Student: The target is a bacterial globin, with this sequence: MTLPKAQYGQGDATYQAAGKFEGILKLVVAFYGYMDTLPEAQHIRAMHPKDLELSIDKLACFLSGWMGGPRLYREKYGVIAIPSAHSHLNIGSAERDAWLMCMEKALADQDYSTDLQGYLLKQLAVPAERCRNLD

The starting binder is a nanobody: EVQLVESGGGVVQPGGSLRLSCAASGFPISEGAMYWYRQAAGIERELIAAISTSGVTYYVDSVKGRFTISRDNSENTMYLQMNSLRAEDTGLYYCATALREDGEPLKEYWGQGTLVTVSS

Co-folded model of the target and the binder:
């Protein structure tokens, strides 16, 4: 039986594999924990408010819908235009890479298979690159 | 040996306060994200609060503004300050973490739970 690989990205399969909203919350809390501490992430951290609770809730709600689960960001915060919402920020290659480094480390902290970690990191690189507006 | 031991549960009237403690041993609590869960009778455990290794906190909407998670690295203890308690806050409260040792699978650790009863 060789069916599992087609599963991610179909229906809510990714959402279920990530542990639903609770699992996504744990991922996002770890992610922002790394953003607070990694030297590479200092600039992207400075772009966020001092209190990260709203940022955590927004990203977790976004990821829920992005993974095929409930569209919580749209329900709670409205329509997303990720590239234009970031057009006023100075986001270069270093900032994109720092964002992805934080996510890679956070993914490794979860009870996720290496296949899920790789899938998520690869797929998240797309919106991360779309926010880049400098070298 | 990794252990988590909760304490501070009890009976309190609506509107009251309790402070739960989660004493950790066998690892420094600064090295892992830590969580509070609660379980009402007949319901699956739910995550209610989290604190990252750097001290970043998150709360689910049902407890936000009423509960505060914190930790004291020198006493290796996490806390949950619960204010403005309501009847629906009644349940077993667990602390938890997940840790990975070199070359080992990720392992979850749970305390025994401490009972909070909010009743008139």
């Amino acid at each position: 039986m060789t069916l599992p690989k087609a599963q991610y990205g179909q229906g809510d399969a990714t959402y279920q594999a990530a542990g639903k909203f609770e699992g996504i919350l744990k991922l996002v809390v770890a992610f922002y924990g790394y953003m607070d501490t990694l030297p590479e992430a200092q600039h992207i951290r400075a772009m966020h408010p001092k209190d990260l609770e709203l940022s955590i809730d927004k990203l977790a709600c976004f990821l829920s819908g992005w993974m095929g689960g409930p569209r919580l960001y749209r329900e709670k915060y409205g329509v997303i235009a990720i590239p234009s919402a970031h057009s006023h920020l100075n986001i270069g290659s270093a900032e994109r890479d720092a964002w992805l480094m934080c996510m890679e480390k956070a993914l490794a902290d979860q009870d996720y298979s290496t296949d899920l970690q790789g899938y998520l990191l690869k797929q998240l690189a797309v919106p991360a690159e779309r926010c880049r507006n400098l070298d | 040996e990794v252990q988590l031991v909760e304490s501070g549960g009890g009976v309190v009237q609506p509107g009251g306060s309790l402070r739960l403690s989660c004493a950790a041993s066998g690892f420094p609590i600064s090295e892992g994200a830590m969580y509070w869960y609660r379980q009402a009778a007949g319901i699956e455990r739910e995550l209610i609060a989290a604190i990252s290794t750097s001290g970043v906190t998150y709360y689910v909407d049902s407890v936000k503004g009423r509960f505060t998670i914190s930790r004291d690295n020198s006493e290796n203890t996490m806390y949950l300050q619960m204010n403005s308690l309501r009847a629906e806050d009644t349940g077993l409260y667990y602390c938890a973490t997940a840790l990975r040792e070199d070359g080992e699978p990720l392992k979850e650790y749970w305390g025994q739970g401490t009972l909070v009863t909010v009743s008139s």

With each chain numbered sequentially, rather than by an antibody scheme, how does the binder sit?

Tutor: The structures and the effects of every substitution are computed predictions, not measurements. The binder lies against a mostly helical surface. In its CDR1, Y35 rests on target K26. From the framework, Y37 hydrogen-bonds to target E22 and K26, L47 lies against target E22 and L25, and D61 forms a salt bridge with target K76.

In CDR2, A50 and S52 cover target V29, S54 hydrogen-bonds to target D36, V56 meets target L52, and Y59 meets target E53. Binder Y58 lies across target L25 and I56 and hydrogen-bonds to target D57. In CDR3, R100 hydrogen-bonds to the backbone of target A108, and L106 rests on target Q110 and D111. Each trial is compared with the parent, meaning the best design so far.

Student: Take Y to Q at position 35, where the tyrosine rests on target K26. True or false: predicted binding changes very little.

Tutor: False; it deteriorates sharply, and the parent stays. The variant cannot be placed reliably on the target, so there are no new contacts to read. An aromatic ring offers a broad surface to a lysine's long side chain, which glutamine probably cannot supply.

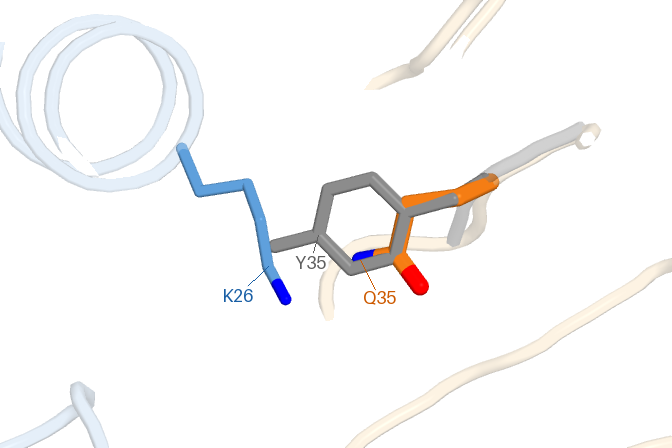
Y to Q at position 35, overlaid on the parent's pose near target K26, with the old side chain gray, the new one orange and target residues blue. Here and below, any dashes link polar atoms that lie close in one sampled model; the description keeps to bonds found in a majority of the models.

Student: Binder S52 sits against target V29. Does S to A at position 52 impair binding?

Tutor: No; predicted binding is left intact, though without a gain the parent keeps serine. Alanine grazes target V29 and G33, and binder V56 picks up contact with target D36. The serine's hydroxyl appears dispensable.

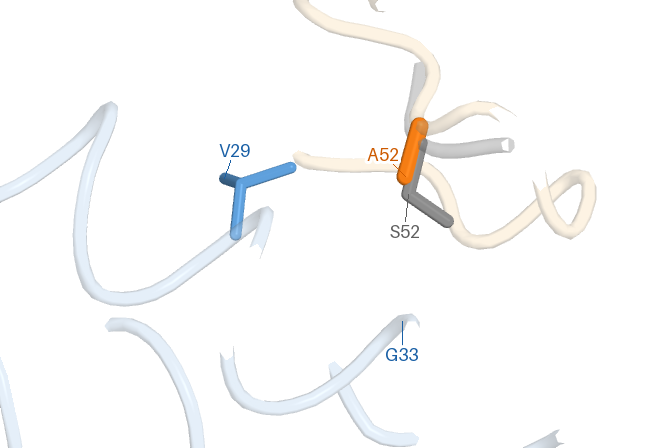
S to A at position 52, with target V29 and G33.

Student: Binder A33, in CDR1, has no steady contact with the target. Characterise the outcome of A to N at position 33.

Tutor: Improved binding is predicted, and this becomes the parent. Asparagine only brushes target A30, but binder V56 now meets target D36, and binder T57 hydrogen-bonds to target E53. The benefit may be indirect, through how CDR2 settles. The V56 contact is unlikely to explain it alone, since it also appears in the previous trial without a gain.

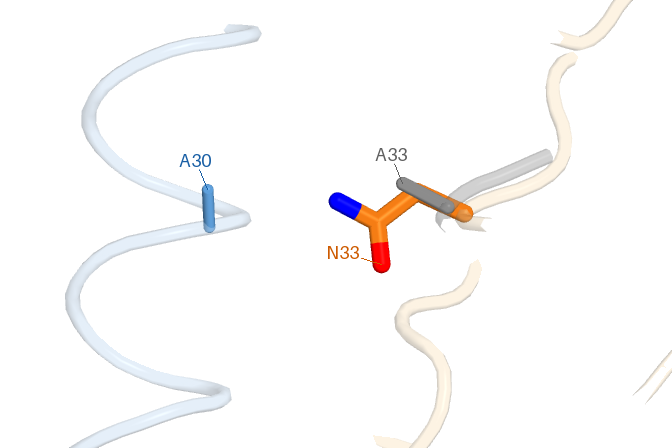
A to N at position 33, with target A30.

Student: In this parent, S52 lightly touches target V29 and G33. Following S to E at position 52, how does the binder compare?

Tutor: It is predicted to bind far worse, so serine stays. No dependable arrangement of the complex emerges. This position faces a target helix at close range, and there is probably neither room for glutamate nor a partner for its charge.

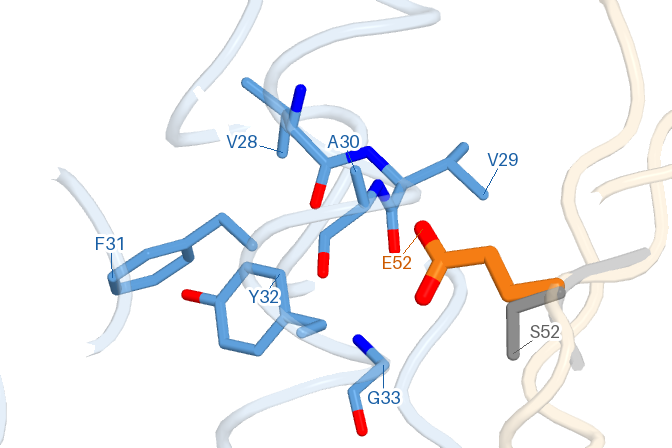
S to E at position 52, overlaid on the parent's pose, with target residues V28 through G33.

Student: Binder T57, in CDR2, hydrogen-bonds to target E53. Comment on whether T to K at position 57 favours or disfavours binding.

Tutor: It favours binding in the prediction and is carried forward. The hydrogen bond goes, and the new lysine only skims target E53 and I56. It is another binder lysine, framework K64, that gains contact and a salt bridge with target E53. Extra positive charge plausibly suits this acidic patch and helps the neighbouring framework draw close.

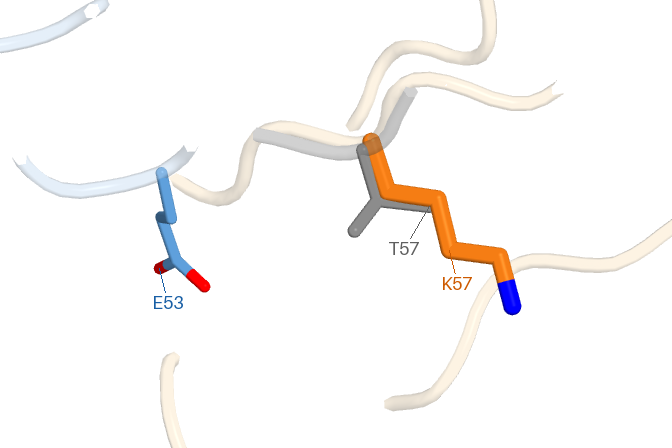
T to K at position 57, with target E53.

Student: I need a binder at least as good as the parent. Does S to R at position 52, replacing the serine that grazes target V29 and G33, clear that bar?

Tutor: No, its predicted binding falls far short, and it is dropped. The variant finds no convincing placement. Long side chains of either charge fare badly here while alanine is tolerated, which points to size as the likely limit.

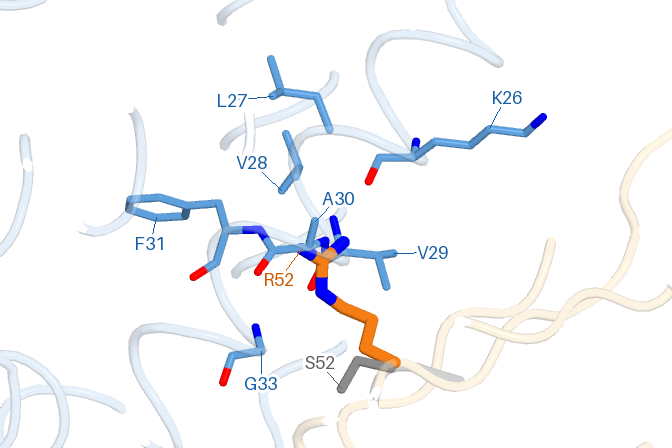
S to R at position 52, overlaid on the parent's pose, with target residues including K26, V29, A30 and G33.

Student: Binder N33 brushes target A30. True or false: N to M at position 33 changes binding very little.

Tutor: False; predicted binding deteriorates, and asparagine stays. Methionine presses against target V29 and A30, while binder V56 gains target G33 and binder Y58 gains target V29. However, binder A50 loses its packing against target V29, and binder S54 its packing against target D36. Methionine seems to make its contacts at the cost of CDR2's existing fit.

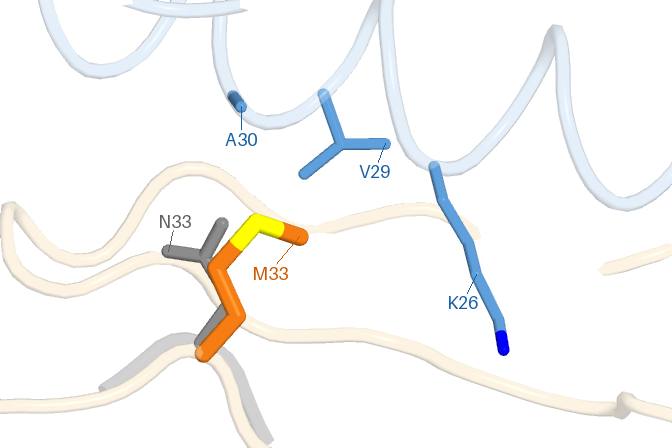
N to M at position 33, with target K26, V29 and A30.

Student: In CDR3, L106 rests on target Q110 and D111. Does L to R at position 106 impair binding?

Tutor: No; modelled binding is about the same, and the parent keeps leucine. Arginine lies against target D109 and Q110, forming both a salt bridge and a backbone hydrogen bond with that aspartate. Charged groups must shed water to pair up, so these bonds may only repay that cost and the lost contact with target D111.

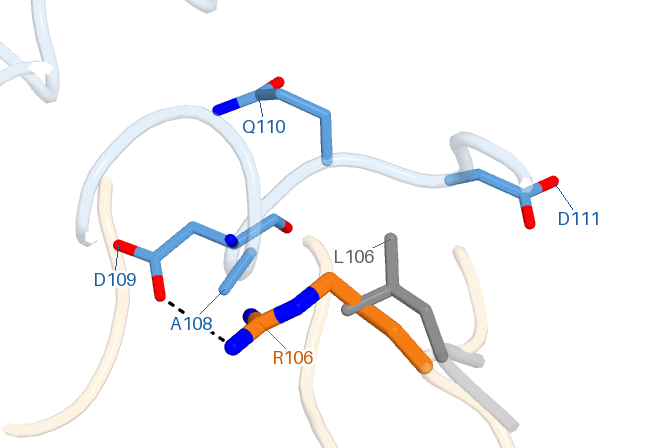
L to R at position 106, with target A108, D109, Q110 and D111.

Student: Binder E108, also in CDR3, just reaches target K26. How would you characterise E to W at position 108?

Tutor: Impaired binding is predicted, so glutamate stays. Tryptophan makes fuller contact with target K26, but removes a negative charge near that lysine. The lost attraction or the ring's bulk may outweigh the added contact.

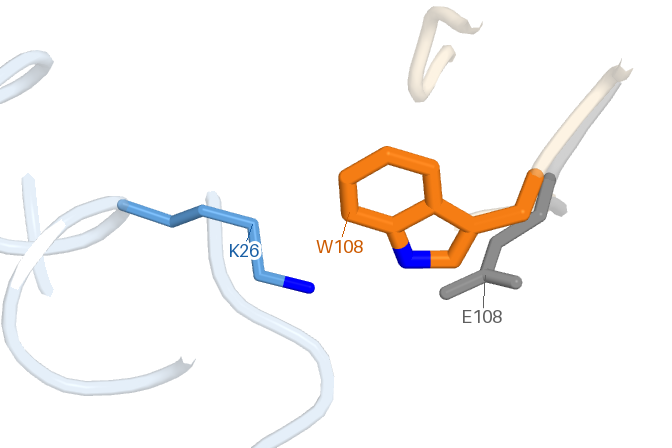
E to W at position 108, with target K26.

Student: Following Y to A at position 35, which removes the ring lying on target K26, how does the binder compare with the parent?

Tutor: It is expected to bind far worse, and tyrosine is retained. As with glutamine, the binder has no trustworthy position on the target. Neither a polar replacement nor a small one will do, suggesting that the tyrosine anchors the interface.

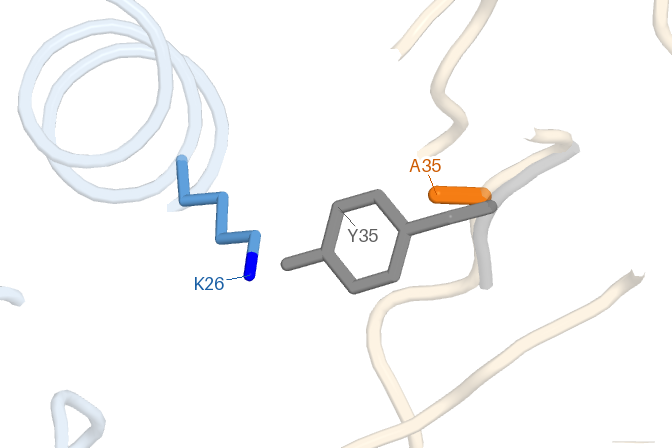
Y to A at position 35, with target K26.

Student: Binder E31, in CDR1, makes no lasting contact with the target. Does E to R at position 31 favour or disfavour binding?

Tutor: It favours predicted binding and joins the parent. Arginine makes no lasting contact either, so the contacts do not explain the gain. Longer-range electrostatics is one possibility, since the target's site carries many acidic residues.

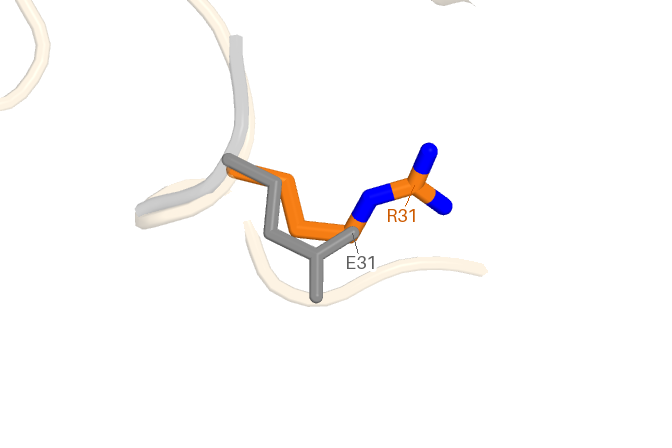
E to R at position 31, with no target residue close enough to draw.

Student: Nearby, binder I29 also lacks a steady target contact. If I want to at least match the parent, does I to L at position 29 qualify?

Tutor: Yes, it matches the parent's predicted binding, but does not replace it. Leucine likewise stays off the target, and exchanging such similar hydrophobic side chains probably leaves the loop much as it is.

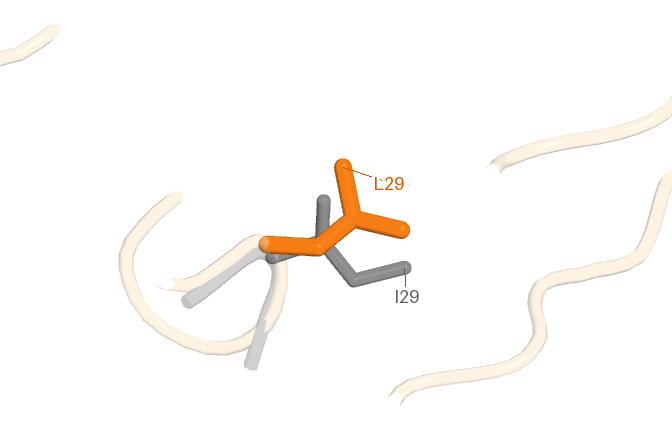
I to L at position 29, with no target residue close enough to draw.

Student: Consider R to D at position 31, where the arginine has no steady target partner. True or false: binding changes very little.

Tutor: False; computed binding deteriorates, and arginine stays. Aspartate has no steady partner either. Both acidic residues do worse than arginine here, which supports, without proving, an effect of charge at a distance.

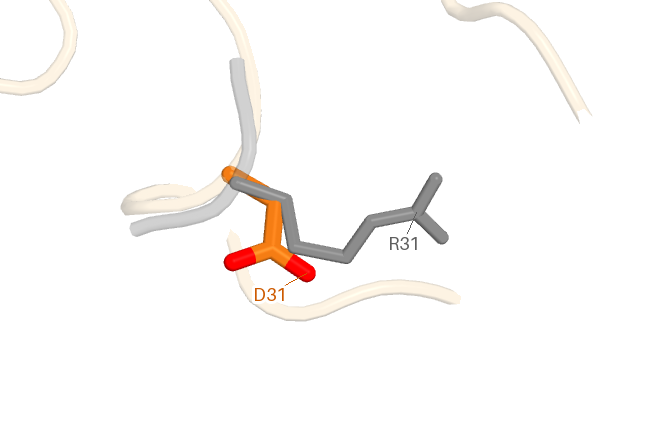
R to D at position 31, with no target residue close enough to draw.

Student: Does Y to R at position 35, replacing the tyrosine against target K26, impair binding?

Tutor: Yes, predicted binding is severely impaired, and the parent stands. Arginine still lies against target K26, but brings two positive charges together, and binder Y37 loses its hydrogen bond to that lysine. Repulsion may contribute, though the loss of tyrosine is what all three substitutions here share.

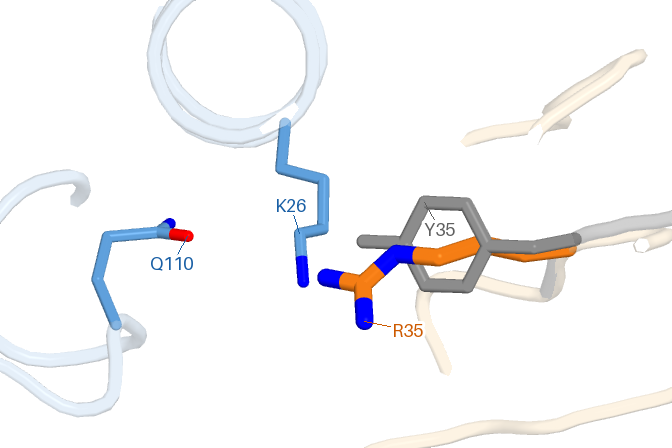
Y to R at position 35, with target K26 and Q110.

Student: In CDR2, S54 nestles against target D36 and hydrogen-bonds to it. Characterise the outcome of S to D at position 54.

Tutor: Binding is predicted to weaken, so serine stays. The new aspartate touches target T37 and puts its negative charge near target D36. Trading a hydrogen bond for repulsion is the likely cost.

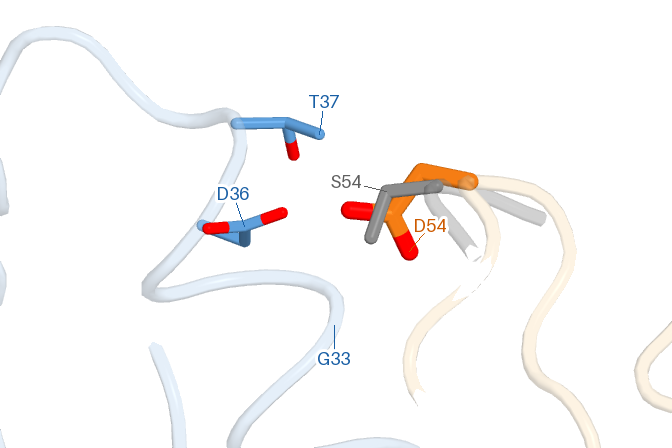
S to D at position 54, with target G33, D36 and T37.

Student: And following S to T at position 54, replacing that same partner of target D36, how does the binder compare?

Tutor: It binds worse than the parent in the prediction and is set aside. Threonine touches target T37 and, despite its hydroxyl, makes no hydrogen bond to target D36. Its extra methyl group may prevent the right orientation. Both substitutions lose that bond, suggesting that it matters even without repulsion.

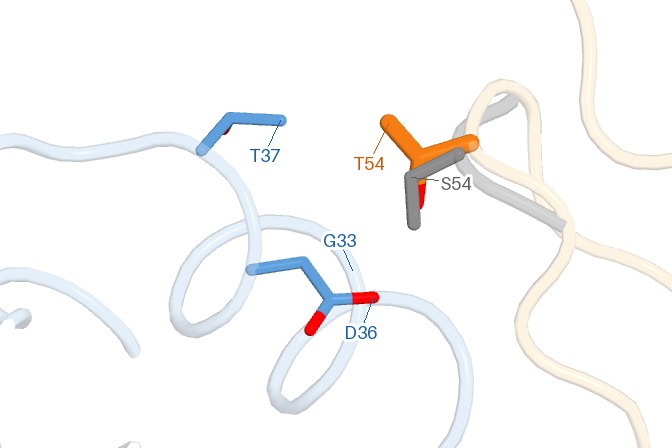
S to T at position 54, with target G33, D36 and T37.

Student: Which design is best overall?

Tutor: The one combining A to N at position 33, T to K at position 57 and E to R at position 31. It is predicted to bind far better than the start, with a confidently modelled interface. Its sequence is: EVQLVESGGGVVQPGGSLRLSCAASGFPISRGNMYWYRQAAGIERELIAAISTSGVKYYVDSVKGRFTISRDNSENTMYLQMNSLRAEDTGLYYCATALREDGEPLKEYWGQGTLVTVSS

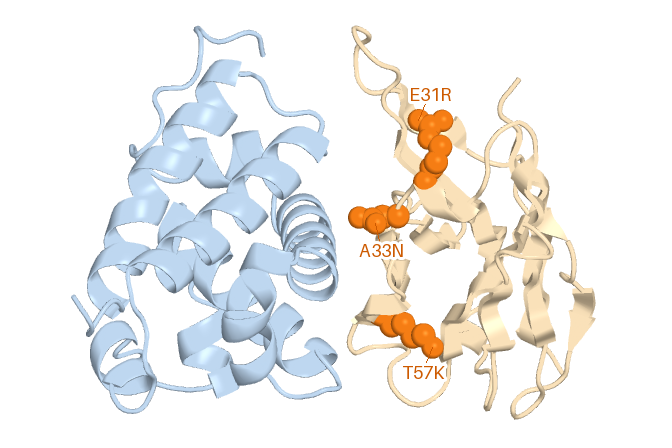
The whole final complex, with the target pale blue, the binder pale orange and the side chains that differ from the start as orange spheres.

Student: So what does this target want from a binder?

Tutor: The predictions favour tyrosine at binder position 35 against target K26, a small residue such as serine or alanine at 52 facing target V29, and serine at 54 to hydrogen-bond with target D36. Binder Y37, L47, A50, V56, Y58, D61, K64 and R100 also carry the modelled interface, though no trial varies them.

Around that core, the predictions prefer asparagine at binder position 33 and positive residues at 31 and 57, although all three touch the target lightly or not at all. Binder position 106 accepts leucine or arginine, and 29 isoleucine or leucine. The choices they disfavour in the binder are glutamine, alanine or arginine at 35, long charged side chains at 52, aspartate or threonine at 54, and acids at 31. They also disfavour methionine at 33 and tryptophan at 108, where closer contact comes with weaker predicted binding.